Target, a pilus assembly protein from Enterobacteriaceae: MAFRLWQTGLHIQQDQVVIIALEHVRSRWSLRRWWQIPLVSGIVQQGQIIHLDALADALREWRRELPIQHCVRIAFPASKTLQKTLSRPALRLRESEQVEWITHSMAQSLDMEPETLCFDYLEHAHENLYCVTAARHHDVNLLSRLAKMLRLHLSAITPDASALQGFLPWLSAEEQCLAWYHGERWLWATRSAWGSCSTADAPSASQLASTLSYSSEQVVQCTAQAIATPHLDPWCTLSFQQPPLPACSDAFAVALGLALGER

Starting nanobody, numbered sequentially along the chain: QVQLVESGGGLVQAGGSLRLSCAASGFTVRLYRMAWYRQAPGKEREWVAAIEPGGGSTRYADSVKGRFTISRDNAKNTVYLQMNSLKPEDTAVYYCNVNENQGNLGLGRYWGQGTQVTVSA

A model of the two together, with the target as the first chain:
Amino acid sequence: MAFRLWQTGLHIQQDQVVIIALEHVRSRWSLRRWWQIPLVSGIVQQGQIIHLDALADALREWRRELPIQHCVRIAFPASKTLQKTLSRPALRLRESEQVEWITHSMAQSLDMEPETLCFDYLEHAHENLYCVTAARHHDVNLLSRLAKMLRLHLSAITPDASALQGFLPWLSAEEQCLAWYHGERWLWATRSAWGSCSTADAPSASQLASTLSYSSEQVVQCTAQAIATPHLDPWCTLSFQQPPLPACSDAFAVALGLALGER
Amino acid sequence: QVQLVESGGGLVQAGGSLRLSCAASGFTVRLYRMAWYRQAPGKEREWVAAIEPGGGSTRYADSVKGRFTISRDNAKNTVYLQMNSLKPEDTAVYYCNVNENQGNLGLGRYWGQGTQVTVSA
């Protein structure tokens, strides 16, 4: 009997929570389960968790269906992040000094107290750059508290647009950017960057491409709808899918990307 | 305050060359994606070329690939567009662009006032 670890992606939306659990066996990803859990109005508004206890209560039946050993990644709204590229200091800093320097640089840019921020960063030493993603500690902590209330084995809190990077191996060399439409916003991802854009600023994928400085052919829509060209059906990334499948497969794009991880 | 000033436009015969410059102030060009756009009379502004932060990988619209080269000089805080083999359809006002790097793309984009390029047959 093989030991099985479920890789689970959880995406909290305004009117529902969508969840995908994958099993990785012998180098293949198989769909174990999906959940689409409706939320009472007012629990989540405009990407903000308003009633944490009610959200946890809505997820308790789902939680009972997870195995004792599991791995959950939860999406964080990209629109609540600040991404900046910083010049690395001329002197080589120790890791603790790097963290302190980045924290104060980001806090100064935001006109915020350093202790209210949390961040993640990548050092590009060859280019003397830090690529930093920051968020309010309070907003990230709400997701950590949710995971604690549900006794989830939380492995990551990941920006929703960054989760789309999990699909990039399925794009051709000419296809540089994956875009996903949801809730009057685009989420987009490339190998090196990700973000969000209001549909008021980019009503179509073609206008999104121009805004991001790509040709229309370089931007692929993440959708099962064949009319969108070019497109990538996020569910086609799985080796095995057992019925029944959800009626609206597009709603699961972020959750699926989270469950796949960085591959 | 962010400021972008384009220069180097002018009148040139088809097949000729021009080099556009975009002098930037208020930010460091190395840290941001910089781009050139153009707008012909009566048409929508269209993307032409972009250069990424850091290592400076570049991208081009299909209509200009092989003819145009975007580059930057970090010491001068300036971005260039070298335009070779110019065609009459390249006639437009050329704009330099930077987007602020703040998780939401939108009306926070900055533009220069533009420089006119006219290519005669």

All structures and binding effects described here come from computation rather than measurement.

The change G54Y, in CDR2 of the nanobody, is computed to be strongly unfavorable. G54 lies just within reach of target E127 and L129, and with tyrosine there the binder cannot be placed reliably. The ring may not fit, or the loop may need the backbone freedom of glycine. The starting design remains the baseline.

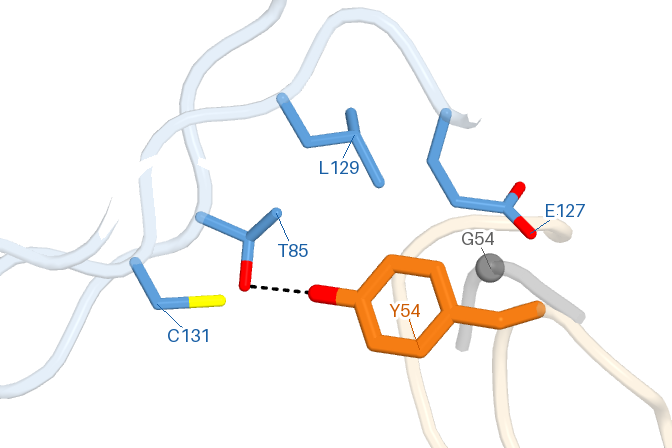
G54Y near target T85, E127, L129 and C131, with the old residue gray, the new one orange and target residues blue. Dashes in these pictures mark polar contacts in a single prediction; the discussion ignores those that don't recur across predictions.

The CDR3 variant G106R is less likely to bind, by the model. G106 has no persistent target contact, and the arginine only grazes target D201. No salt bridge appears despite the opposite charges, so there may be little to offset the loss of a flexible glycine.

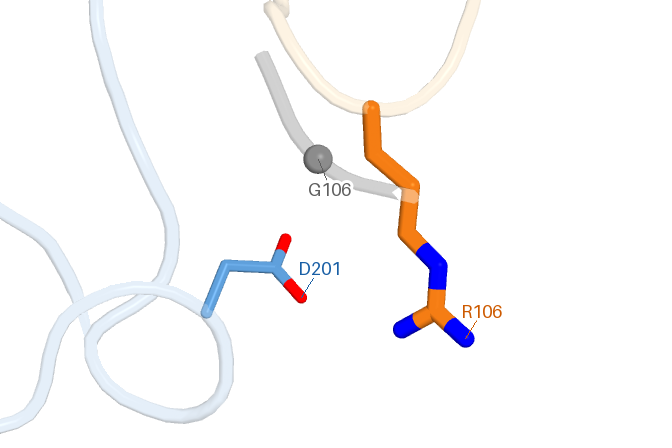
G106R beside target D201.

R59I, in CDR2, is predicted to destabilize the complex greatly. R59 hydrogen-bonds to the backbone of target L212 and S213 and rests against Y214, where a helix gives way to a loop. The isoleucine side chain cannot donate these bonds, which may explain why the variant has no dependable docked arrangement.

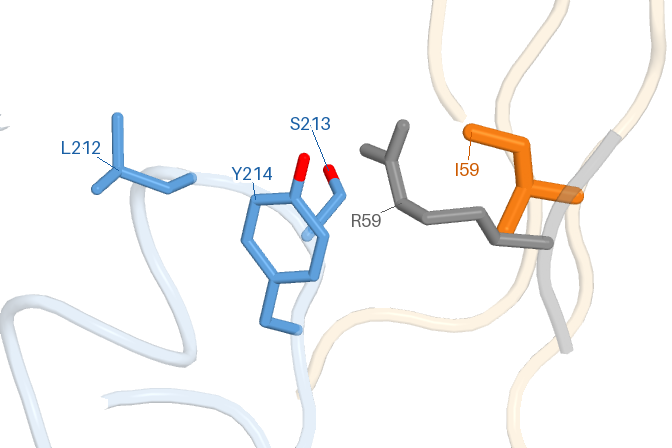
R59I with target L212, S213 and Y214.

In CDR3, L107Y is computed to be favorable, and this variant becomes the baseline. Neither residue contacts the target consistently, so the benefit is presumably indirect. Binder L31 now meets target S87, while binder Q102 and the W47 backbone gain hydrogen bonds to target T85 and S210, respectively. Binder R33 and Y37 lose their bonds to target L212 and S213.

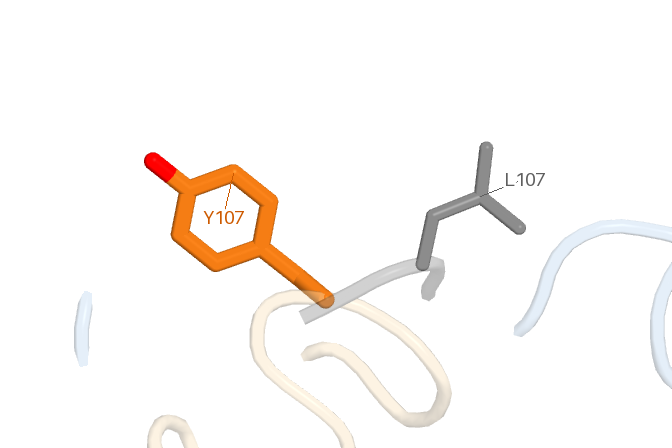
L107Y, with the old binder superimposed on the new pose and no target residue near enough to draw.

With E100R in CDR3, the nanobody is far less likely to bind, by the model. E100 makes only marginal contact with target Q83 and K84, and the variant yields no reliable pose. Reversing the charge next to that lysine could introduce repulsion.

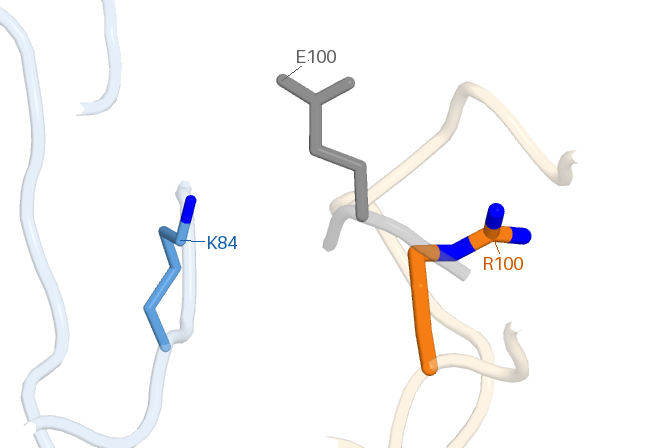
E100R near target K84, with the variant superimposed on the earlier pose.

The CDR1 change R33A is predicted to destabilize the complex. In the baseline, R33 only brushes target L212 and S213. Alanine gives up this contact, and binder L31 also loses its packing against target S87, suggesting that the long side chain helps position CDR1.

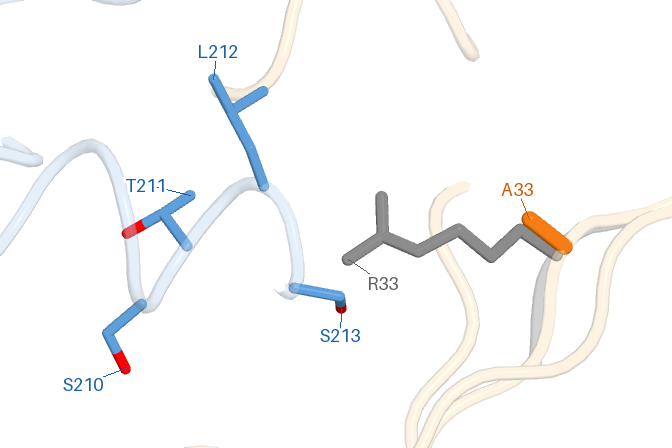
R33A opposite target S210, T211, L212 and S213.

R59T is computed to be highly unfavorable. The baseline arginine bonds to the backbone of target S213 and lies against S213 and Y214, whereas threonine scarcely reaches S213. Polarity alone seems insufficient here without the length of arginine.

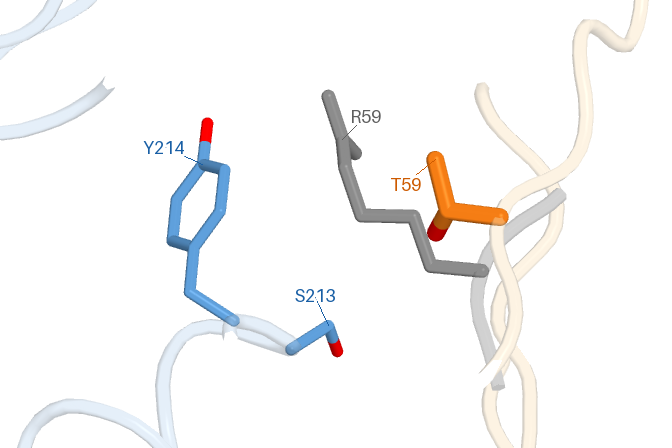
R59T with target S213 and Y214.

G55N, in CDR2, leaves predicted binding about the same and is not retained. Where glycine merely skims target E127, asparagine packs against it and forms a hydrogen bond, and binder R33 recovers its bond to the target L212 backbone. The added contacts bring no clear benefit, perhaps because these polar groups bond equally well to water.

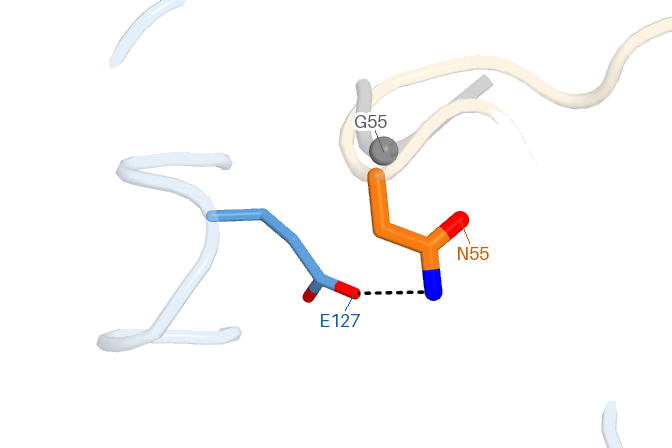
G55N next to target E127.

By the model, the CDR3 change N101H makes binding less likely. N101 sits against target L82 and hydrogen-bonds to the backbone of Q83 in the same strand, whereas histidine only loosely approaches L82, Q83 and K84. Binder R33 regains its bond to target L212, but the binder W47 backbone loses its bond to target S210. The compact amide probably matches this strand better than the ring does.

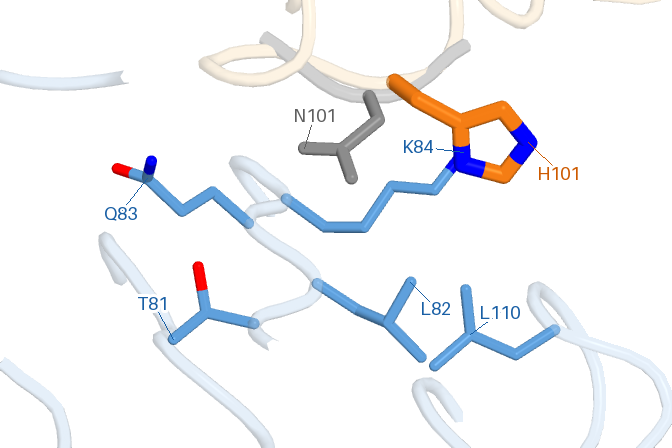
N101H with target T81, L82, Q83, K84 and L110.

A35P, at the end of CDR1, is predicted to stabilize the complex and joins L107Y in the baseline. Alanine has no lasting target contact, and proline makes only a glancing one with target S213. That hardly explains the gain; proline may instead restrict the backbone to a suitable shape.

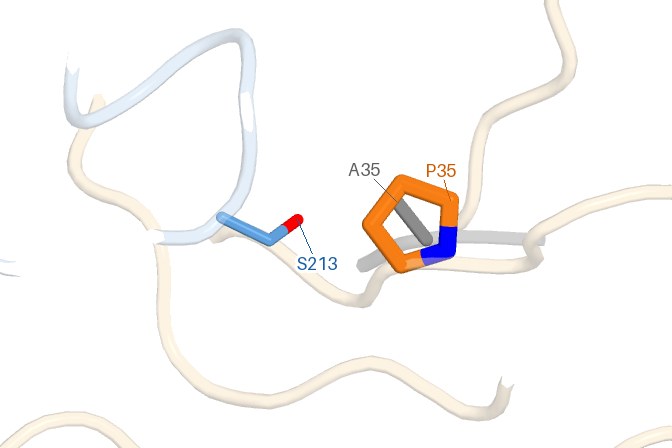
A35P near target S213.

The CDR3 change L105Y is computed to be favorable and is carried forward. Both residues pack against target W188, C197, T211 and L212, a patch spanning strands and a helix, and both pair backbone to backbone with target S196. The larger aromatic ring may fill this patch more fully. Binder R33 and Y37 gain bonds to the backbone of target L212 and T211, respectively, and binder Q102 settles against target K84. Meanwhile, binder N101 loses its packing with target L82, and binder N104 its bond to target R185.

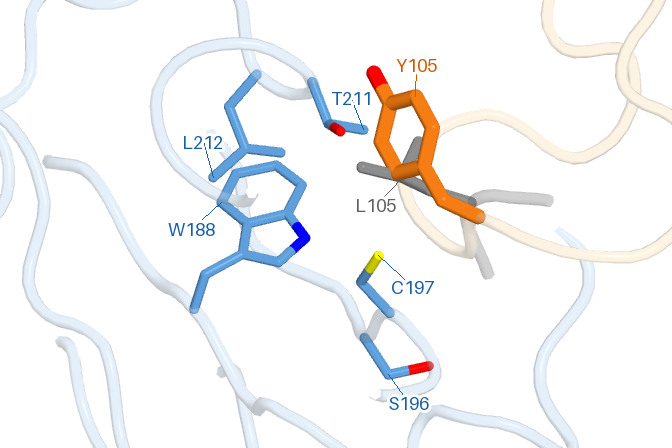
L105Y among target W188, S196, C197, T211 and L212.

Against this baseline, N101A is predicted to be destabilizing. Removing the amide eliminates the hydrogen bond to the target Q83 backbone. The binder G103 backbone also loses its bond to target W188, and binder N104 loses bonds to target T81 and the S196 backbone. Together with N101H, this suggests that asparagine helps align the neighboring stretch of CDR3.

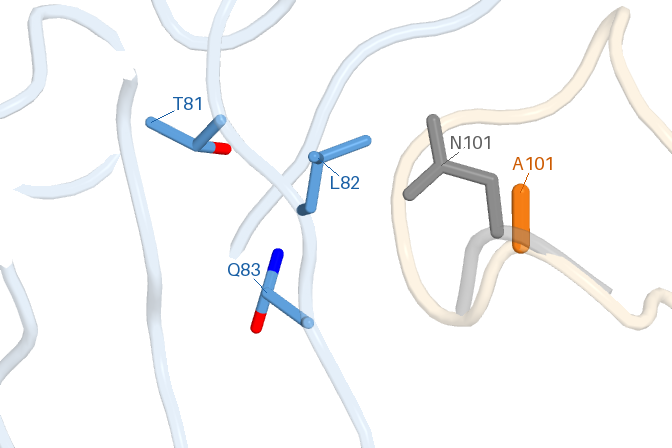
N101A beside target T81, L82 and Q83.

The CDR1 variant R30Y is computed to be roughly neutral, so the baseline keeps arginine. Both residues hydrogen-bond to the backbone of target E127. Tyrosine adds packing against target L129, and binder N101 again meets target L82, without evident advantage. The positive charge at this position appears dispensable.

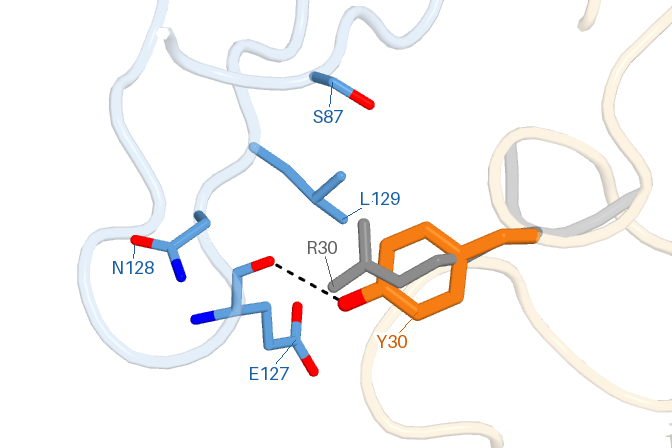
R30Y with target S87, E127, N128 and L129.

N104F, in CDR3, is predicted to destabilize the complex severely. N104 hydrogen-bonds to the backbone of target A78, T81 and S196 and to the side chains of the latter two, while resting on S79. Phenylalanine instead contacts a largely hydrophobic group that includes target F76, F119 and V140. The binder shifts, and its R33 and W47 lose contacts with target L212 and S210, respectively. The new packing apparently cannot replace the polar network.

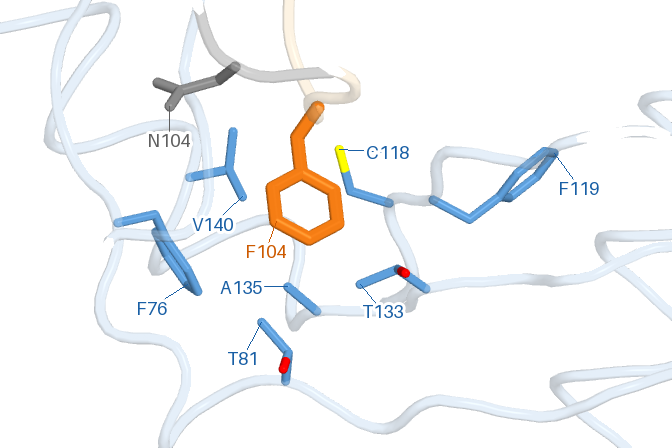
N104F among target residues including F76, T81, F119 and V140, with the old binder superimposed on the new pose.

The R59S variant is much less likely to bind, by the model. Serine keeps none of the arginine's contacts with target L212, S213 and Y214, and binder W47 loses its contacts with target S210 and its bond to S213. Gains between binder Y37 and target S213, and between binder N101 and target L82, do not compensate. Like isoleucine and threonine, serine is probably too short to bond to the target backbone.

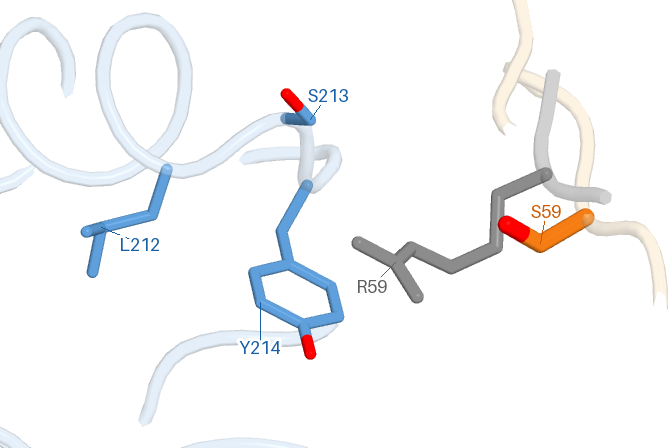
R59S with target L212, S213 and Y214.

The best design overall is A35P+L105Y+L107Y, which has a confidently modelled interface and is predicted to be far more likely to bind than the starting nanobody.

Its sequence: QVQLVESGGGLVQAGGSLRLSCAASGFTVRLYRMPWYRQAPGKEREWVAAIEPGGGSTRYADSVKGRFTISRDNAKNTVYLQMNSLKPEDTAVYYCNVNENQGNYGYGRYWGQGTQVTVSA

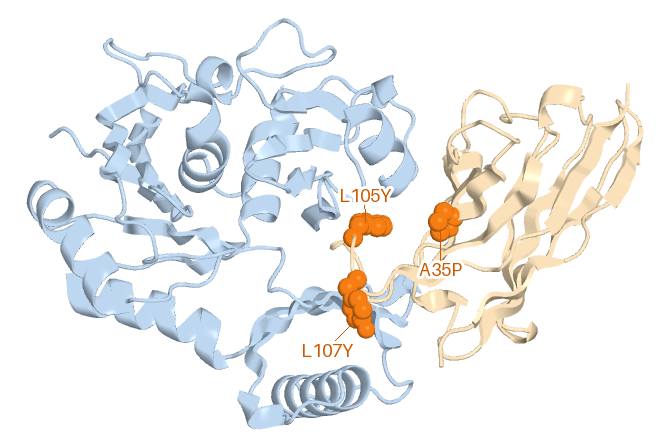
The final complex, with the target pale blue, the binder pale orange and the side chains of A35P+L105Y+L107Y as orange spheres.

The predictions favor a binder that hydrogen-bonds to the target backbone in two regions. In CDR3, the small amides of N101 and N104 engage target A78, T81, Q83 and S196, supported by the backbones of binder Q102 and G103. Beside them, tyrosine is preferred to leucine at binder position 105, against target W188 and L212. In the other region, binder position 59 favors the reach and hydrogen-bond donors of arginine, working with R33 and framework residues Y37 and W47 along target S210 to Y214. Binder P35 and Y107 are also favored, probably through indirect effects on shape, while R30Y and G55N are merely tolerated.

The predictions argue against shortening binder R59 or R33, replacing the amides of N101 and N104, reversing the charge of E100, or putting bulky residues in place of G54 and G106. On this target, they favor adding packing where it leaves the central polar anchors intact.